The target is the FeS assembly protein IscX: MNHFEPPIKWSDHEDIAMALYEKFGDDFSEAKIYRIRFTELLEWVLSLPNFEGTREQSTEGHLEQIQAKWVYEWRDNQ

The starting antibody Fv, numbered sequentially along each chain: VH: QVQLQESGPGLVKPSQTLSLTCSFSGFSLTTGLIKVGWIRQPSGKGLEWLAYITNKGIKRYNPSLKSRLTISKDTSKNQVSLKITSVTAADTAVYFCARQYSSIFDYWGQGTLVTVSS VL: DIQMTQSTSSLSASVGDRVTITCRASQRILGSLAWYQQKPGKAVKLLIYYASKLQSGVPSRFSGSGSGTDYTLTISSLQQEDFATYFCQQDLRRPYTFGQGTKLEIK

Backbone model:
């Protein structure tokens, strides 16, 4: 009965950031996260399991929040 | 229909451990992006976020209280528990549990008053 | 920690009034702001998330706006059931922090 996974949308910034931290781990540090080009970050978000957003729905605002929250996830797990 | 309800001891003596339980229905903490969090409010004062736990068992705590807090879940009972050790009068508050979607609290319980008094 | 300030602790108004409640963050929060309504003896209710998105089931007279550090909740025509305490929350960075609340009272 636990087959349902709700989709991740562009506005789910903290959950996207948690997923990215889980995927890349501690070795992908704050400095590396800040150096990511938004075009790369976009592709990584689009590739997350059960992500339902489209490329056209992305905004710099979404990507900026995701990047910031990913840094915070990394910091909080050190 | 999503509902959450807090239960707690009402009165706790200083230096003891405060234990709270959140019982919920209308959703499961076994799938999706859902978390359960705890927020407290001292009488006539602002709200203070304490902790959350995710469906995967990931736990996050307010750093100012982290050394005294333990959050846990019992998925089979639809319950989340919070313990606060070494309580003082400053821990007197109404304690809320809330369903959290991403980083916002979309459904709250009605709250339970806990008084720390000798 | 990001501090959230609601400079007005209490506000008097009449049914039908347009009411604006403000919230200021100690740093830019990228629109990561929610508004809640609290009434005595009732569960707290989410009104607005992501600064301007209306929660399902919330009347359209409620709206949110703002950017950077300055955010507002607006009630376009106050109803009897809207007398409550309203508080903002930033959700950009843990610990999540709340404004101290603005109590909306009958004039």
């Amino acid at each position: 009965m636990n087959h349902f996974e709700p989709p991740i949308k562009w506005s789910d910034h903290e959950d996207i950031a948690m997923a990215l931290y889980e995927k890349f781990g501690d070795d992908f540090s704050e400095a590396k996260i800040y150096r990511i080009r938004f075009t790369e970050l976009l592709e990584w978000v689009l590739s997350l399991p059960n992500f339902e957003g489209t490329r056209e729905q992305s905004t710099e605002g979404h990507l900026e929040q995701i990047q910031a929250k990913w840094v915070y996830e990394w910091r909080d797990n050190q | 229909q999503v509902q959450l309800q807090e239960s707690g001891p009402g009165l706790v003596k200083p230096s003891q451990t405060l234990s709270l339980t959140c019982s919920f229905s209308g959703f499961s903490l076994t799938t999706g992006l859902i978390k359960v969090g705890w927020i407290r409010q001292p009488s006539g004062k602002g709200l203070e976020w304490l902790a959350y736990i995710t469906n995967k068992g990931i736990k996050r705590y307010n750093p100012s209280l982290k050394s005294r807090l333990t959050i846990s879940k019992d998925t089979s009972k639809n319950q989340v528990s919070l313990k606060i050790t070494s309580v003082t009068a400053a821990d007197t508050a109404v304690y809320f549990c809330a369903r959290q979607y991403s980083s916002i609290f979309d459904y709250w319980g009605q709250g339970t008053l806990v008084t720390v008094s000798s | 920690d990001i501090q959230m300030t609601q400079s007005t602790s209490s506000l008097s108004a009449s049914v039908g009034d347009r009411v604006t409640i403000t919230c200021r963050a100690s740093q830019r929060i990228l629109g990561s702001l929610a508004w809640y309504q609290q009434k005595p003896g009732k569960a707290v209710k989410l009104l607005i998330y992501y600064a301007s998105k209306l929660q399902s089931g919330v009347p359209s007279r409620f709206s949110g706006s703002g950017s950077g550090t300055d955010y507002t909740l607006t009630i376009s025509s106050l109803q009897q059931e809207d007398f409550a305490t309203y508080f903002c929350q930033q959700d950009l960075r843990r610990p999540y922090t709340f404004g101290q609340g603005t109590k909306l009272e009958i004039k």

All structures and binding changes here are computed predictions, not lab measurements.

## Mutant 1: light L30G

The predicted grip of the light L30G mutant on the target loosens sharply. In CDR-L1, light Leu30 rests against target Gln65 and hydrogen-bonds to it through the backbone. With glycine, no reliable complex emerges, so the starting design may depend on this side chain for packing or loop shape. The starting design remains the baseline.

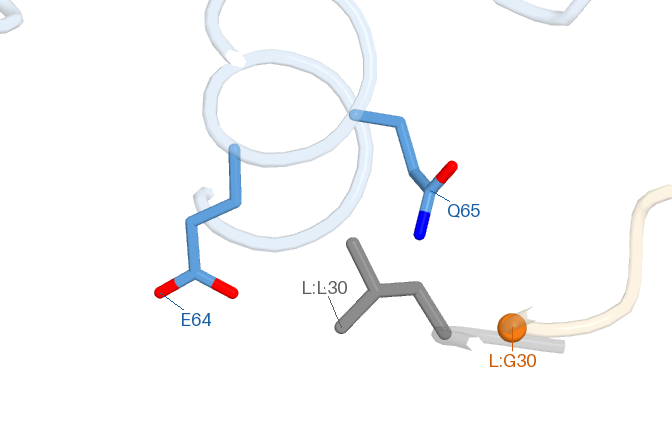
Light L30G beside target Glu64 and Gln65, with the old side chain gray, the new one orange and target residues blue. These views use one predicted model apiece and draw its polar contacts as dashes; the text follows the consensus of the predictions, so the two can differ.

## Mutant 2: heavy S102K

Heavy S102K is expected to weaken binding greatly. Heavy Ser102 in CDR-H3 hydrogen-bonds to target Asp15. Lysine might seem a natural partner for aspartate, but the mutant has no convincing placement, perhaps because the site suits a small hydroxyl and cannot fit a long chain.

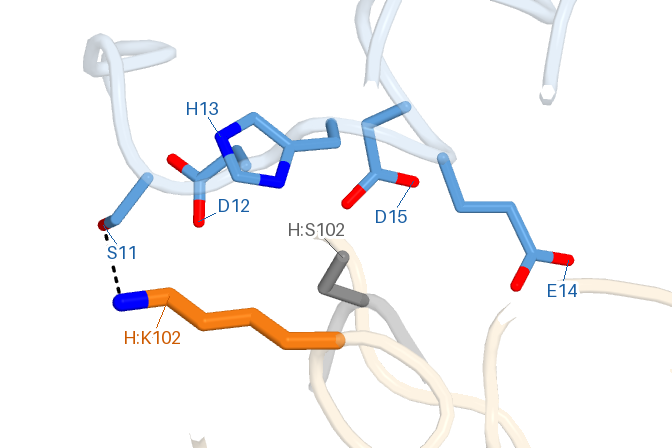
Heavy S102K with the target stretch from Ser11 to Asp15.

## Mutant 3: light L92V and R94S

When light L92V and R94S are applied, contact with the target should weaken severely. In CDR-L3, light Leu92 lies against target Lys69 and Tyr72, while light Arg94 forms salt bridges with target Glu14, Glu73 and Asp76. The mutant's binding mode is uncertain. Losing the charge that faces this acidic cluster is a plausible cause, though the shorter valine could contribute.

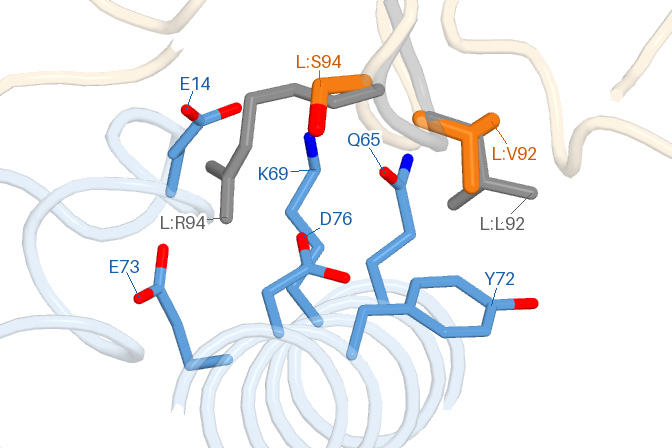
Light L92V and R94S laid onto the earlier pose, near target Glu14, Lys69, Tyr72, Glu73 and Asp76.

## Mutant 4: heavy Y52L and light D91G

With heavy Y52L and light D91G introduced, predicted affinity falls. Heavy Tyr52 in CDR-H2 hydrogen-bonds to target Glu14, and light Asp91 in CDR-L3 makes a backbone hydrogen bond to target Lys69. Leucine lacks the hydroxyl and glycine may slacken its loop, but without a dependable structure neither can be singled out.

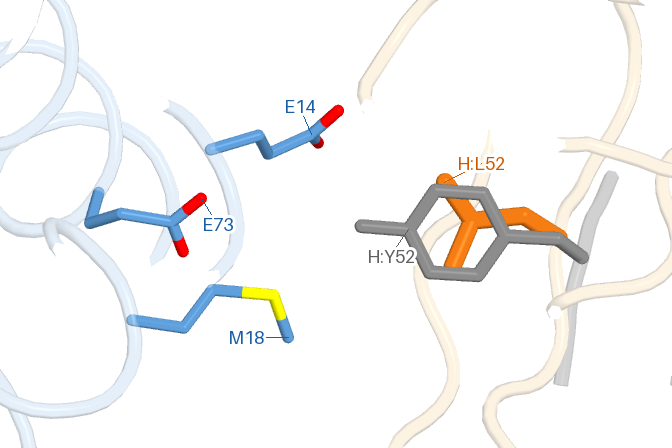
Heavy Y52L with target Glu14, Met18 and Glu73.

## Mutant 5: light K53S

The model suggests that light K53S leaves affinity about where it was. Neither lysine nor serine at this CDR-L2 position makes a lasting contact with the target, which probably explains the indifference. The substitution is not kept.

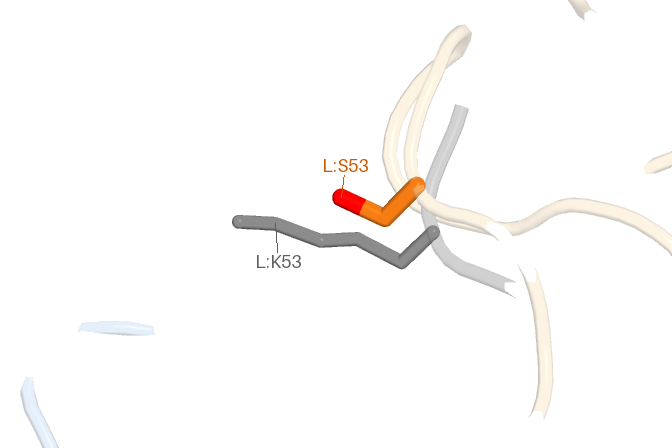
Light K53S, with no target residue near enough to draw.

## Mutant 6: heavy Y52I and S102G

The modelled grip of the mutant carrying heavy Y52I and S102G loosens drastically. Both substitutions remove a hydroxyl from a residue that hydrogen-bonds to an acid, target Glu14 and Asp15 respectively. The Fv no longer docks convincingly, which suggests that at least one of these polar contacts matters.

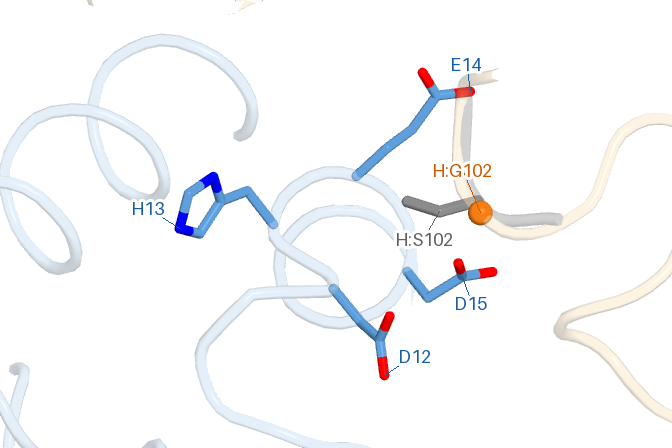
Heavy S102G with target Asp12, His13, Glu14 and Asp15.

## Mutant 7: heavy Y101I and S103R

Heavy Y101I with S103R is expected to weaken binding substantially. In CDR-H3, heavy Tyr101 only grazes target Pro7 and Asp12, whereas heavy Ser103 sits against target Glu14. No clear binding mode results. Arginine could crowd the site or repel nearby target Lys69, but this pair alone cannot show which substitution is responsible.

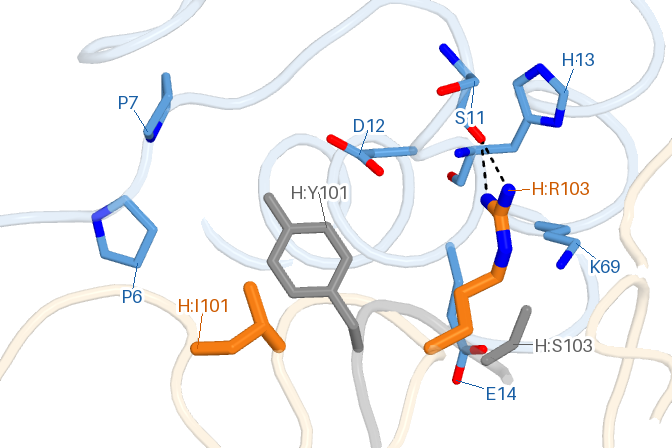
Heavy Y101I and S103R near target Pro7, Asp12, Glu14 and Lys69.

## Mutant 8: heavy G32Y and light L92I

When heavy G32Y and light L92I are applied, binding should become far weaker. Heavy Gly32 in CDR-H1 skims target Glu5 and Pro6, and light Leu92 meets target Lys69 and Tyr72. The new contacts cannot be assigned reliably. Both mutants with a beta-branched residue at light 92 fare badly, hinting at a shape requirement, but each carries a second substitution.

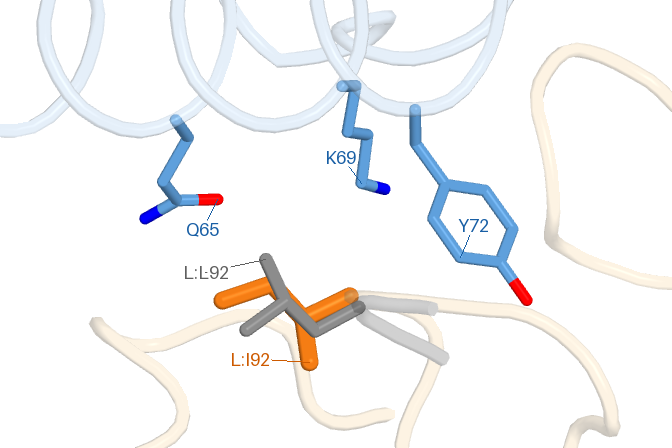
Light L92I with target Gln65, Lys69 and Tyr72.

## Mutant 9: heavy S103G

With heavy S103G introduced, computed affinity holds roughly steady. Glycine gives up most of the serine's contact with target Glu14, while heavy Leu33 picks up packing against target Asp12. The two effects may offset each other, and the baseline keeps its serine.

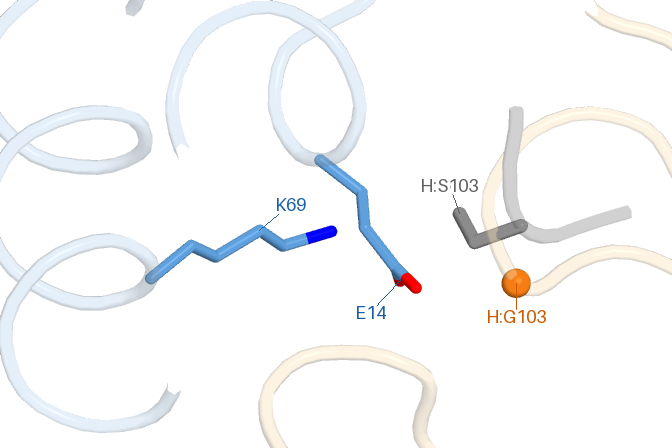
Heavy S103G with target Glu14 and Lys69.

## Mutant 10: light L30N

The model suggests that light L30N leaves affinity much lower than before. Asparagine is close to leucine in size, yet it yields no trustworthy complex. Its polar amide may be a poor replacement for leucine's packing against target Gln65 in this baseline.

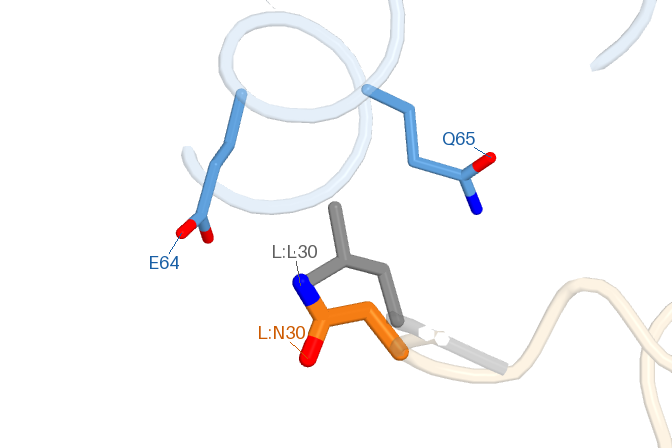
Light L30N laid onto the earlier pose, beside target Glu64 and Gln65.

## Mutant 11: heavy R60H and light L30K

The predicted grip of the heavy R60H, light L30K mutant loosens greatly. Heavy Arg60 in CDR-H2 forms a salt bridge with target Glu73, which the shorter, mostly neutral histidine is unlikely to preserve. Lysine meanwhile puts a charge where light Leu30 meets target Gln65. Either could explain why the complex is poorly defined.

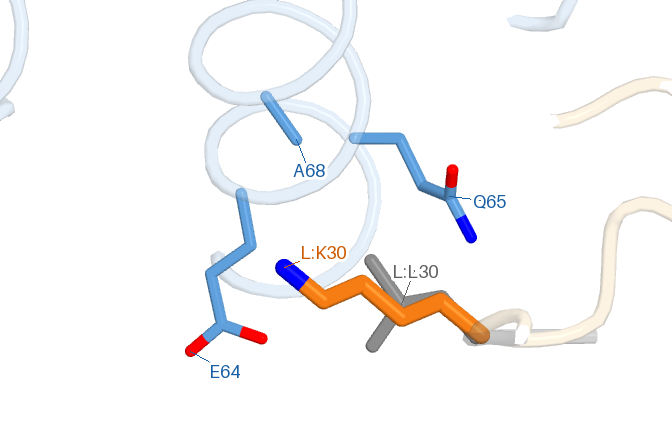
Light L30K with target Glu64, Gln65 and Ala68.

## Mutant 12: heavy T31L

Heavy T31L is expected to leave binding essentially as is. In CDR-H1, heavy Thr31 brushes target Phe4 and Pro6. Leucine settles against that phenylalanine, and heavy Leu33 gains contact with target Asp12. The added packing brings no evident benefit, so the starting design is still the baseline.

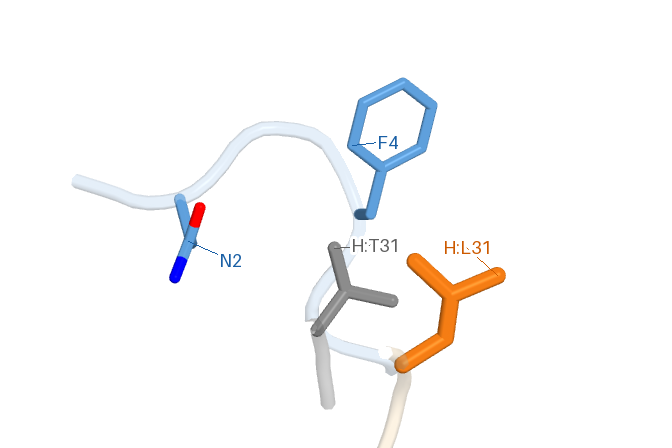
Heavy T31L with target Asn2 and Phe4.

## Mutant 13: heavy Y101I

When heavy Y101I is applied alone, contact with the target should strengthen. Tyrosine makes only glancing contact with target Pro7 and Asp12, and isoleucine just reaches Asp12, so the local contacts do not explain the gain. Elsewhere, heavy Lys56 acquires a salt bridge with target Glu5, possibly reflecting a shift in fit.

This mutant becomes the baseline. It also points to heavy S103R, alone or in combination, as the problem in mutant 7.

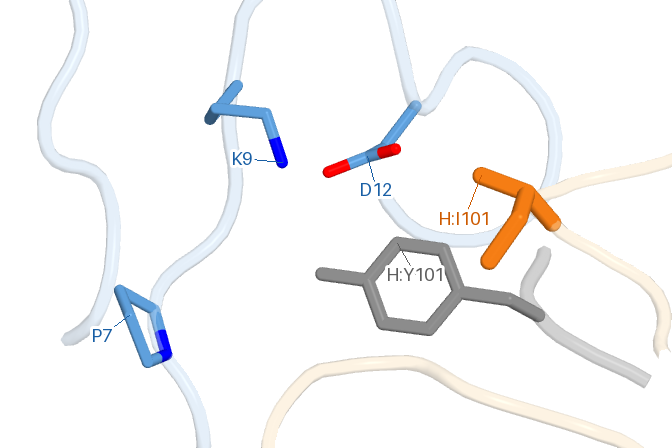
Heavy Y101I with target Pro7, Lys9 and Asp12.

## Mutant 14: heavy G32W and light L30G

With heavy G32W and light L30G introduced, predicted affinity rises. Heavy Gly32 hardly reaches target Pro6, but tryptophan lays its broad ring against target Ile8 and Ala19, a good hydrophobic match. Light Leu30 is only marginally engaged in this baseline, and its glycine replacement makes a backbone hydrogen bond to target Gln65.

The surroundings adjust too. Heavy Thr31, Lys35 and Arg60 gain contacts with target Pro6, Met18 and Asn77 respectively, while heavy Tyr52, Lys56 and Ile58 lose theirs with target Glu14, Glu5 and Met18.

Both substitutions enter the baseline. Light L30G, so damaging in mutant 1, may be tolerated because the leucine now does little, or because the tryptophan compensates.

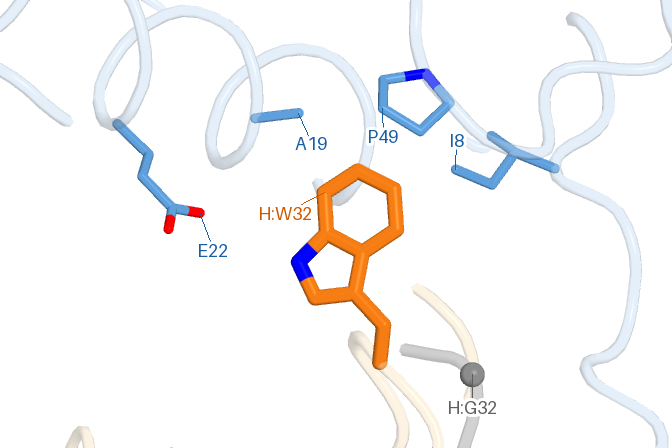
Heavy G32W with target Ile8, Ala19, Glu22 and Pro49, the old binder laid onto the new pose.

## Mutant 15: heavy K35S and K56L

The model suggests that heavy K35S with K56L leaves affinity far lower. Heavy Lys35 in CDR-H1 pairs with target Asp15 and leans on target Met18, while heavy Lys56 in CDR-H2 pairs with target Glu22. Neutral replacements can form neither salt bridge, and no credible complex remains. At least one lysine appears important, and the baseline retains both.

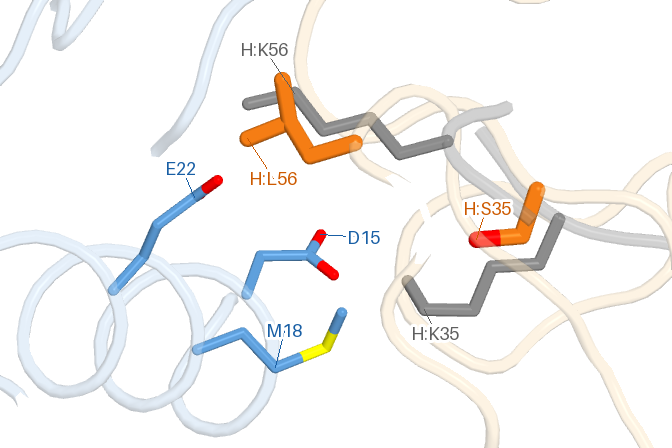
Heavy K35S and K56L with target Asp15, Met18 and Glu22.

## Mutant 16: heavy S103G and light G30L

The computed grip of the heavy S103G, light G30L mutant loosens. The restored leucine adds packing against target Gln65 and keeps the backbone hydrogen bond. However, heavy Ser103 now hydrogen-bonds to target Lys69 as well as touching target Glu14, and glycine gives up nearly all of this.

Heavy Thr31, Leu33 and Lys35 also lose packing, despite new contacts elsewhere with target Glu22 and Asp12. A once-neutral substitution may have become costly, though the pair does not isolate it. Neither is kept.

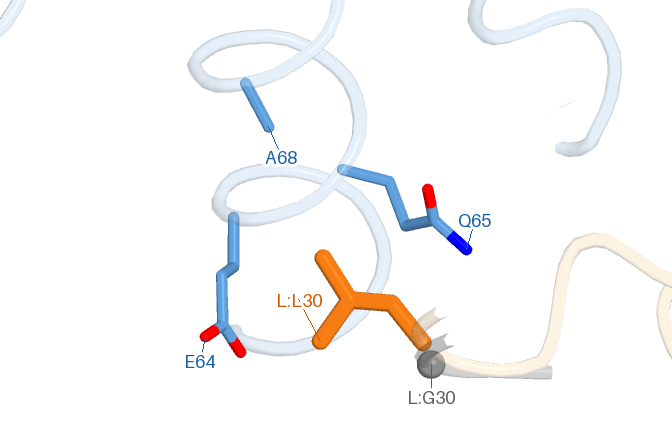
Light G30L with target Glu64, Gln65 and Ala68.

## Mutant 17: heavy I34R and light I29G

Heavy I34R with light I29G is expected to improve binding. In CDR-H1, heavy Ile34 has no consistent target contact, whereas arginine forms a salt bridge with target Glu5. In CDR-L1, light Gly29 loses the backbone hydrogen bond that isoleucine makes to target Gln65.

Heavy Trp32 gains a hydrogen bond to target Glu22, while heavy Thr31, Leu33 and Ser103 release target Pro6, Ile8 and Lys69 respectively. The new charge pair plausibly helps outweigh these losses, but the substitutions are not tested separately. Both are carried forward.

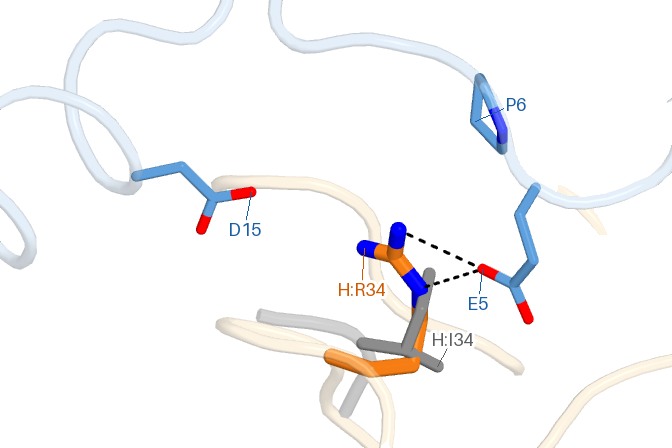
Heavy I34R with target Glu5, Pro6 and Asp15.

## The resulting design

Mutant 17 is the best overall, with far better predicted binding than the start. It carries heavy G32W, I34R and Y101I, plus light I29G and L30G.

Its sequence: VH: QVQLQESGPGLVKPSQTLSLTCSFSGFSLTTWLRKVGWIRQPSGKGLEWLAYITNKGIKRYNPSLKSRLTISKDTSKNQVSLKITSVTAADTAVYFCARQISSIFDYWGQGTLVTVSS VL: DIQMTQSTSSLSASVGDRVTITCRASQRGGGSLAWYQQKPGKAVKLLIYYASKLQSGVPSRFSGSGSGTDYTLTISSLQQEDFATYFCQQDLRRPYTFGQGTKLEIK

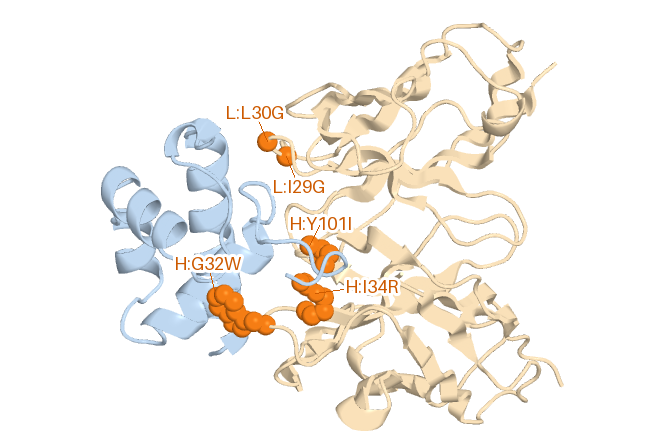
The final complex, with the target pale blue, the binder pale orange and side chains that differ from the start as orange spheres.

The predictions favor positive side chains placed to meet this target's acids. Heavy Arg34, Lys35, Lys56 and Arg60 pair with target Glu5, Asp15, Glu22 and Glu73 respectively, and light Arg94 engages target Glu14, Glu73 and Asp76. Close to target Glu14 and Asp15, they favor hydroxyl-bearing residues: small serines at heavy 102 and 103, and tyrosines at heavy 52 and light 96.

For packing, the favored design has a large aromatic at heavy 32 against target Ile8, Ala19 and Pro49, and isoleucine at heavy 101 against target Pro6. Light Tyr50 covers target His13 and His62, and light Arg93 lies against target Tyr72.

The predictions argue against long cations at heavy 102 or 103, neutralizing the salt bridges, and beta-branching at light 92, although most of that evidence comes from paired substitutions. Light 30 depends on context: leucine is preferred in the starting design, and glycine succeeds here only alongside heavy Ile101 and Trp32.